Designing a minibinder against a DUF72 domain-containing protein

The target was a DUF72 domain-containing protein: MDESGSGGVGGEQGTIRVGIGGWIYEPWRQTFYPKGLPKTRELAHAASRLGTIEINSTFYGSQKPETFAKWRDETPDGFVFAVKAPRFSTHRRSLADAGESIARFIDGVVTLGDKLGPINWQLAPTKRFDHTEIEAFLALLPKQHQGRPLRHAIEVRHESFRDPSFIAAARAHGVAIVLAADSEYPQIADPTAPFVYVRLMGTQEHEPLGYPAAALDDWAERLRTLAAGAPVTELTPVEATPPRPVGRDVFAYVISGFKATNPLAARALIERLTPAAQRPERG

The starting binder was: MSELLEAALKELKELLGEDPNSAKDQAKYLKDKGVDVSDPSEIIQFFIKNGISDDKLQELVNYLD

This is the structural model for those sequences.
């Protein structure tokens, strides 16, 4: 997998990609999308301004391979989508029964090819941590499809998951735990996979860029720290002893909150993360 | 929730040729079709079953997430 320059692969520090959820939302017109931009050009525009996008409609409904192919083809080389897994796989009485649903979803989403980034398996807020059930679910997530590695993240929403045995299980399976930041949901910042998945959920209406400038500075620095393989201790990881530092790709999505400003917050983070020599002064 | 219902009203008009006169009429129309309008997932599933396009589905979902 490539990290440098194309959003890919590196030595010491992973690549940081920042984006949003979805790309079709009326308040983004004449703000994030310029006046007069045809709706059919919105994905291409968003993908030219952001490093990644989390596809969110996949949670509710199946998309045909042709749809994934269209999205793949409308975005630039090196762009990567995260994909929210279907609720049929994660909103079940028993997660251990999800195998068929998982397999069917993977068969479709791999049409994104090299643009397939992490898959986010979001659990319901009522799902409590049960070690045996979670182990069974993590074991169902295929590491590869036809030789192509797959990246999985699990998003938990119940406080019972702040448990070292959950961290250990996720790490044993190479599954990232979604860092659900600035939200009411449990925050678990422990790295468990060769990549990190962050959802930044704290944009507010009274902030022109969704977050205050200081908060954007802080998050940019935290994302760099995560990419360098170091823990971010102010985010209170569950384990007392951090794992060995290794560089990790970071996928960060500004999600929820005051959604109208989320692309502006994402852009503001990208600007902070782009070295000054590589961007215009007035950018 | 009201942003989701406004988007649903637009979709009722575009997808099904229905033109409810108000948000109350819209909620009644969906309820008469067996949709629990207090559950955004049921609203979305109704439109999926009725052939909503992928782009319009994403638009509706963005009012939830």
């Amino acid at each position: 997998m490539d990290e440098s320059g194309s959003g890919g692969v590196g030595g010491e520090q992973g690549t940081i990609r920042v984006g949003i959820g979805g790309w079709i939302y009326e308040p983004w017109r004449q703000t994030f999308y310029p006046k007069g931009l045809p709706k059919t050009r919105e994905l291409a525009h968003a993908a030219s301004r952001l490093g990644t996008i989390e596809i969110n409609s996949t949670f509710y409904g199946s998309q045909k391979p042709e749809t994934f192919a269209k999205w793949r083809d409308e975005t630039p080389d090196g762009f990567v989508f995260a994909v929210k897994a279907p609720r049929f796989s994660t909103h079940r009485r028993s997660l251990a029964d999800a195998g068929e649903s998982i397999a069917r979803f993977i068969d479709g989403v791999v049409t994104l090819g090299d643009k397939l980034g992490p898959i986010n398996w979001q659990l319901a807020p009522t799902k409590r941590f049960d070690h045996t059930e979670i182990e069974a679910f993590l074991a169902l997530l295929p590491k590869q499809h036809q030789g192509r590695p797959l990246r999985h993240a699990i998003e938990v929403r119940h406080e019972s998951f702040r448990d070292p045995s959950f961290i250990a299980a996720a790490r044993a399976h190479g599954v990232a735990i979604v860092l659900a930041a600035d939200s009411e949901y449990p925050q678990i910042a422990d790295p468990t996979a060769p990549f990190v998945y962050v959802r930044l959920m704290g944009t507010q209406e009274h902030e022109p860029l969704g977050y205050p400038a200081a908060a954007l500075d802080d998050w940019a620095e935290r994302l760099r720290t995560l990419a360098a393989g170091a823990p971010v201790t102010e985010l209170t990881p569950v384990e007392a002893t951090p794992p060995r530092p290794v560089g990790r790709d970071v996928f960060a999505y500004v999600i929820s909150g005051f959604k109208a400003t989320n692309p502006l917050a994402a852009r503001a983070l990208i600007e902070r993360l782009t070295p000054a020599a590589q961007r215009p002064e007035r950018g | 929730m009201s942003e989701l219902l406004e988007a649903a009203l637009k979709e009722l008009k575009e997808l099904l040729g229905e033109d409810p006169n108000s948000a109350k009429d819209q909620a009644k129309y969906l309820k008469d079709k067996g949709v629990d309008v207090s559950d955004p997932s049921e609203i979305i599933q109704f439109f999926i079953k009725n052939g909503i396009s992928d782009d319009k589905l994403q638009e509706l979902v963005n009012y939830l997430d």

All structures and binding outcomes here are predictions from computed models, not measurements.

The first round combined I44V in binder helix 3 with Q58N and E59Q in helix 4. I44 rested on target Y60, Q58 hydrogen-bonded to the backbone of target W23 and I24, and E59 formed a salt bridge with target R29. If tested, this variant should come out far behind the starting design. It could not be placed reliably on the target, so the cause remained unclear.

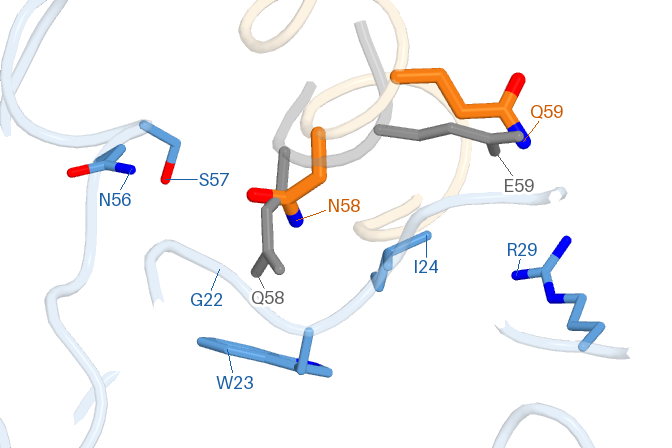
Q58N and E59Q near target W23, I24 and R29, with old side chains gray, new ones orange and target residues blue. The close-ups each come from a single predicted structure, whose polar contacts are dashed; the text follows the consensus of the predictions, so the two can differ.

Round two tried V61A in helix 4, where valine lay against target N56, S57 and Y60. Introducing it left predicted affinity about unchanged. Alanine still reached target S57 and Y60, suggesting that a small side chain sufficed.

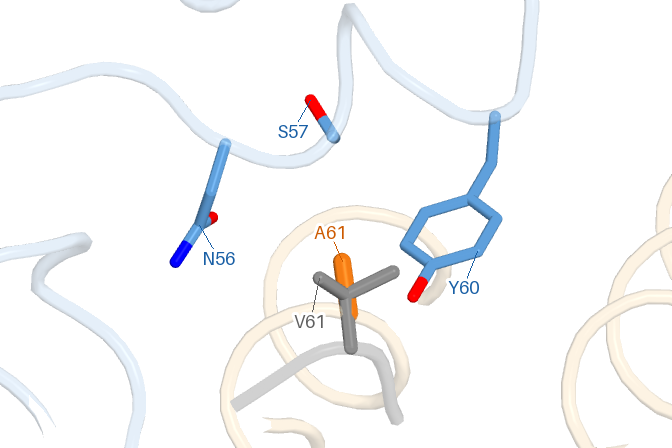
V61A beside target N56, S57 and Y60.

Round three made I44F and I48V, at two helix 3 contacts with target Y60, together with Q58L beside the target's G22 to I24 loop. Once these were introduced, the binder became weaker in the prediction. No dependable bound arrangement emerged to explain why.

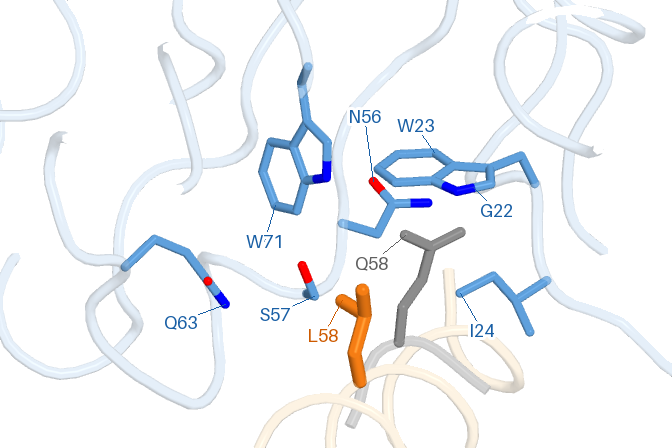
Q58L near target W23, I24, S57 and W71.

Round four took Q58L alone, replacing the amide that bonded to the target backbone. Predicted binding deteriorated. Leucine touched target I24 and W71, but its side chain cannot form hydrogen bonds, which this site probably favored.

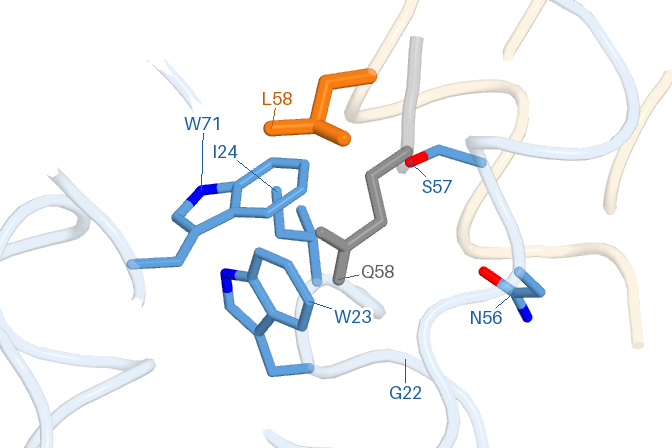
Q58L among target G22, W23, I24, N56, S57 and W71.

Round five brought Q45S, L57T and E59N. In helix 3, Q45 hydrogen-bonded to the backbone of target Y60; in helix 4, L57 met target S57 and E59 paired with target R29. If tested, the variant should fall behind the starting design. Its placement was uncertain, though the shorter side chains may have failed to reach those partners.

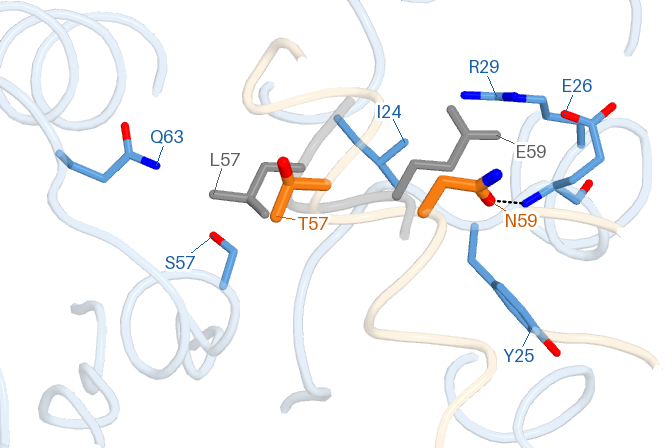
E59N and L57T near target I24, R29 and S57.

Round six combined S41Q, N62F and D65Y. S41 in helix 3 grazed target Y60 and R87, N62 in helix 4 hydrogen-bonded to target I24, N56 and K259, and the backbone of terminal D65 bonded to target S256. Introducing these substitutions sharply decreased predicted affinity. No trustworthy complex resulted, so crowding by the aromatic rings was only a possibility.

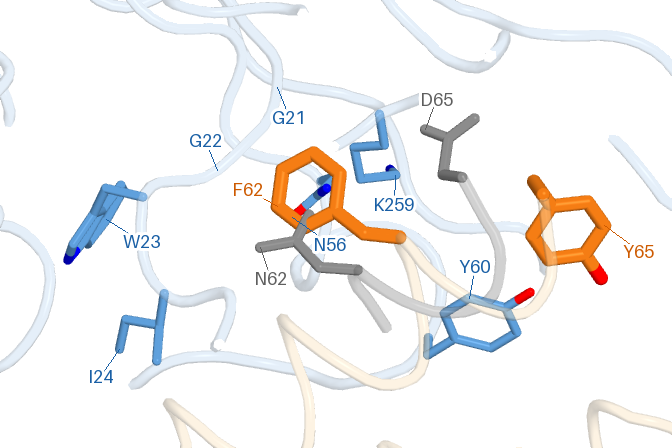
N62F and D65Y, overlaid on the earlier design's pose, near target I24, N56 and K259.

Round seven made E3N, D54G and D55A. E3 in helix 1 brushed target Y25; in helix 4, D54 hydrogen-bonded to target T67 and D55 formed a salt bridge with target K70. With these in place, the modelled binder was neither tighter nor weaker. The G54 backbone bonded to target Q63, and binder Q58 gained hydrogen bonds to target N56 and S57, perhaps offsetting the lost interactions.

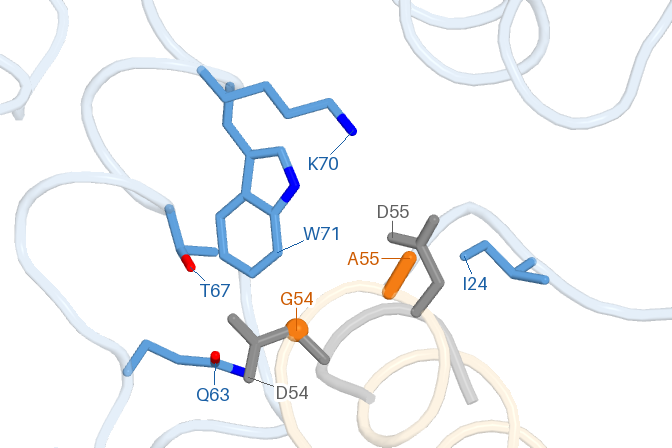
D54G and D55A near target Q63, T67 and K70.

Round eight tried Q45N, D55E and N62Q, altering the lengths of residues that bonded to target Y60, K70 and I24, respectively. Computed binding deteriorated. Q62 reached the backbone of target E26, but N45 lost its hydrogen bond and E55 had no stable partner. Keeping the same functional groups was apparently not enough when their reach changed.

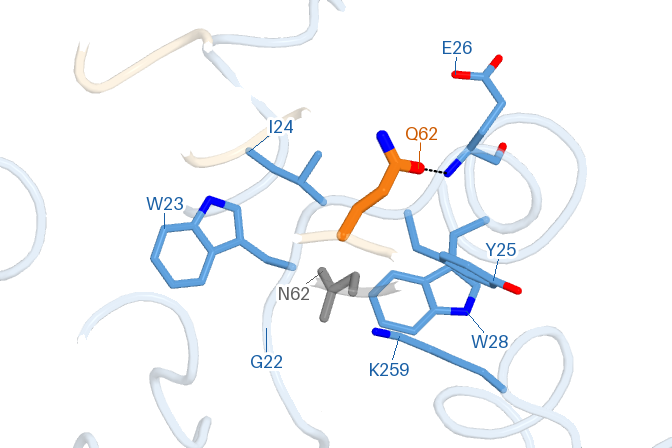
N62Q near target I24, Y25, E26 and K259.

Round nine made I44M at a helix 3 contact with target Y60. Once it was introduced, the binder became a weaker predicted partner. Methionine still met that tyrosine, but binder D55 lost its salt bridge and L57 left target S57. The longer, unbranched chain may have shifted the binder, at a cost that new contacts with target R87 did not repay.

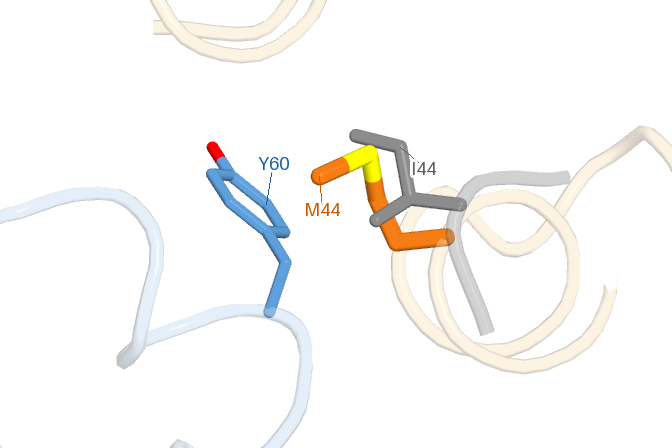
I44M beside target Y60, with the old binder overlaid on the new pose.

Round ten combined E3D, near target Y25, with V61A and N62S, whose original residues both contacted target N56. Predicted binding remained comparable. A61 kept the valine's packing partners and S62 kept the hydrogen bond to the backbone of target I24, suggesting that a small polar residue could stand in for asparagine.

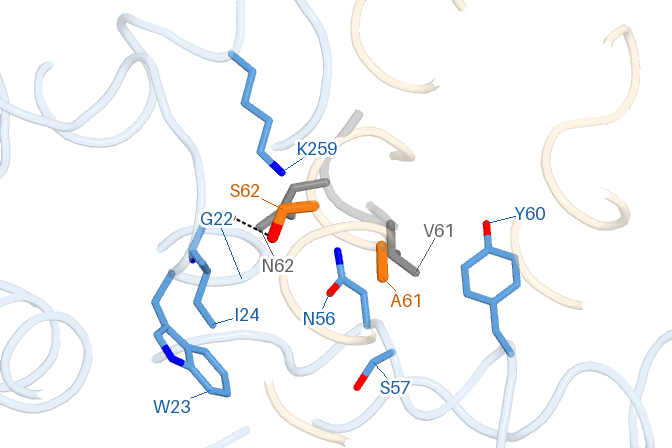
N62S and V61A near target I24, N56, S57 and Y60.

Round eleven placed D55I, L57A and E59D in helix 4, at contacts with target K70, S57 and R29, respectively. If tested, this variant should trail far behind the starting design, still the best design so far. No reliable binding geometry was found. Isoleucine cannot form a salt bridge, but round seven had tolerated that loss, so it was unlikely to be the whole explanation.

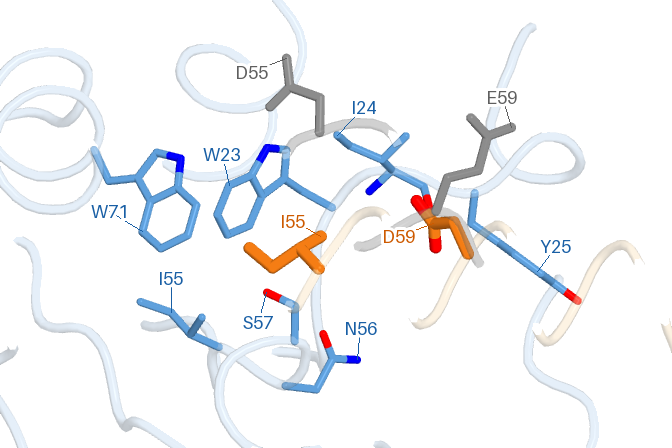
E59D and D55I, overlaid on the earlier design's pose, near target I24, Y25 and W71.

Round twelve tried Q58E, exchanging the amide that bonded to target W23 and I24 for a carboxylate of similar size. Predicted binding improved, and the substitution was carried forward. E58 lay against target W23, I55 and S57, hydrogen-bonding to the backbone of target N56 and S57 and to the serine's side chain. A carboxylate is a strong hydrogen-bond acceptor, which probably suited this site in a way leucine could not.

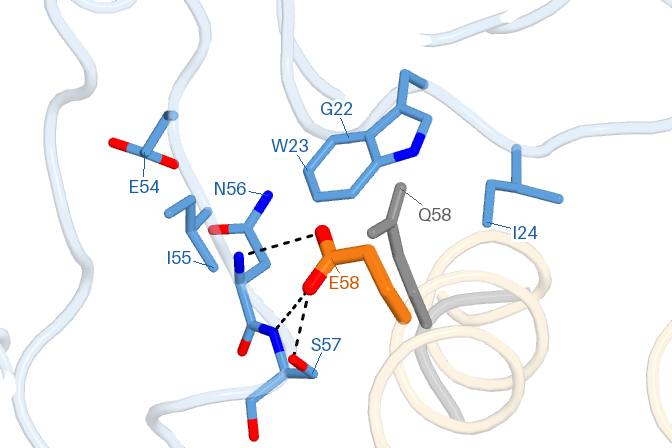
Q58E among target W23, I55, N56 and S57.

Round thirteen added L4F, S41F and D54A. L4 in helix 1 had no lasting target contact, S41 skimmed target Y60 and R87, and D54 now hydrogen-bonded to target K64 and T67. If tested, the variant should come out ahead of the best design so far, and all three substitutions were kept. F41 settled against target Y60 and R87, A54 met target T67 and W71, and F4 stayed off the interface. An aromatic ring suits both tyrosine and arginine neighbours, so added packing plausibly helped, although no substitution was isolated.

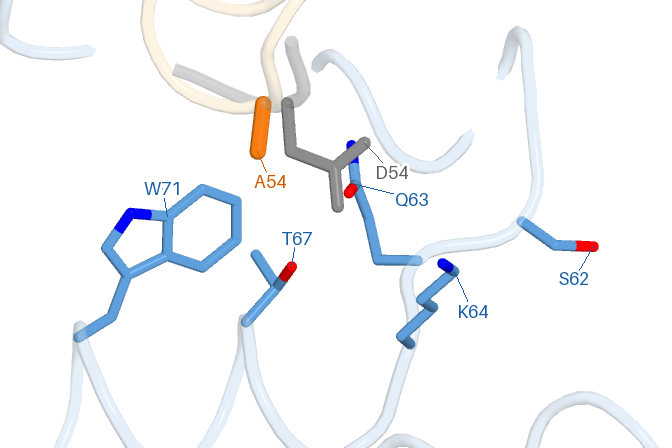
D54A near target Q63, K64, T67 and W71.

Round fourteen made L15M in helix 1 and E18G and D19N in the following loop, all at positions without steady target contact. Introducing them increased predicted affinity, and they were retained. The new residues did not engage the target either, so the contacts did not explain the gain.

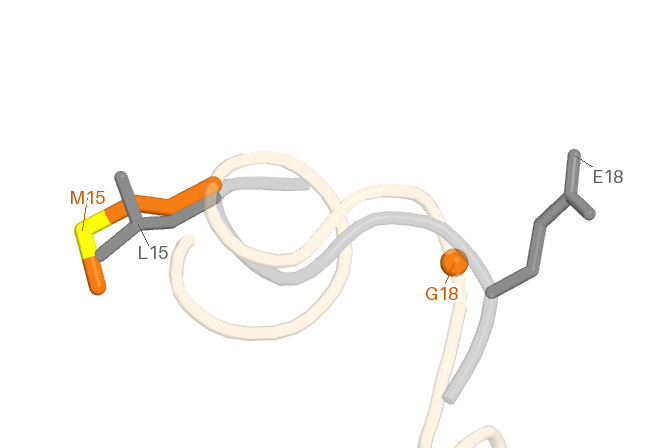
L15M and E18G, with no target residue close enough to draw.

Round fifteen put A54R, E59R and L64F into helix 4. A54 touched target T67 and W71, E59 lay on target I24 near E26, and L64 rested on target Y60. With these introduced, the modelled binder became much weaker. R54 bonded to target Q63, but R59 sat near the positive target residues R29 and K39, F64 made only glancing contact, and binder D55 lost its salt bridge. Charge repulsion and poorer packing may both have contributed.

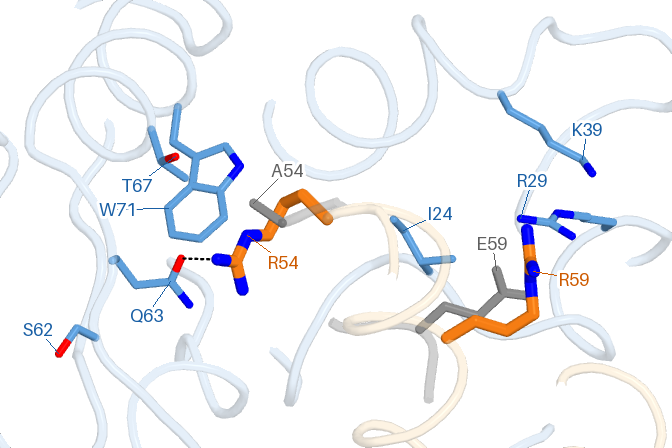
A54R and E59R near target R29, K39, Q63 and T67.

Round sixteen tried F41M, L57I and L64Q, where F41 met target Y60 and R87, L57 met target S57, and L64 met target Y60. Predicted binding deteriorated relative to the best design so far. M41 and I57 kept those partners, with M41 also reaching target F59, while Q64 hydrogen-bonded to target Y60 instead of packing against it. Losing aromatic and nonpolar cover around that tyrosine was a plausible cause.

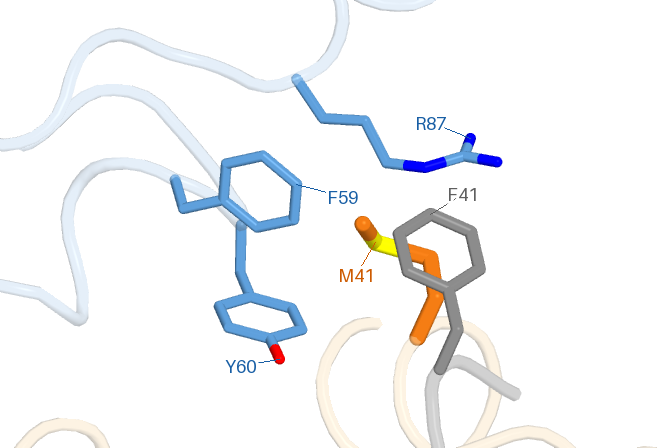
F41M beside target F59, Y60 and R87.

The best design overall came from round fourteen and was predicted to bind far better than the start. It carried L4F, L15M, E18G, D19N, S41F, D54A and Q58E: MSEFLEAALKELKEMLGGNPNSAKDQAKYLKDKGVDVSDPFEIIQFFIKNGISADKLEELVNYLD

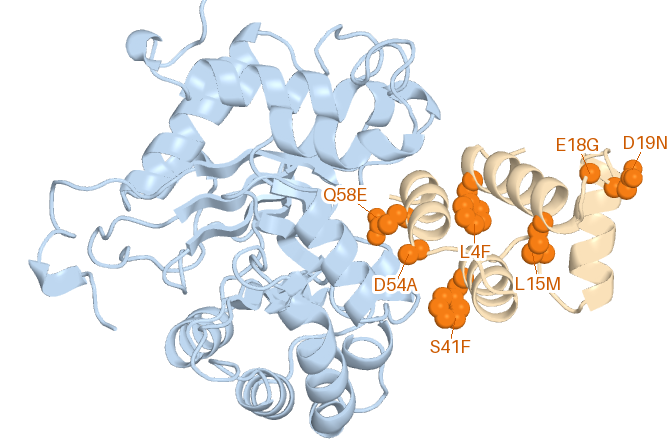
The whole final complex, with the target pale blue, the binder pale orange and side chains that differ from the start as orange spheres.

For this target, the predictions favored an interface carried by binder helices 3 and 4. The clearest preference was at binder position 58, where glutamate bonded to target N56 and S57 and outperformed glutamine, while leucine did worse than either. Around target Y60, the favored design placed nonpolar F41, I44, I48, V61 and L64, with Q45 bonding to the target backbone. It also set a small A54 against target T67 and W71, although A54 and F41 were supported only as part of a group. Binder position 61 tolerated alanine, and, in combinations, position 62 tolerated serine and position 55 could give up its salt bridge.

The predictions argued against methionine at binder position 44. Less certainly, because the substitutions came in groups, they disfavored larger side chains at binder position 62, replacing L64, and a positive charge at position 59 near target R29 and K39.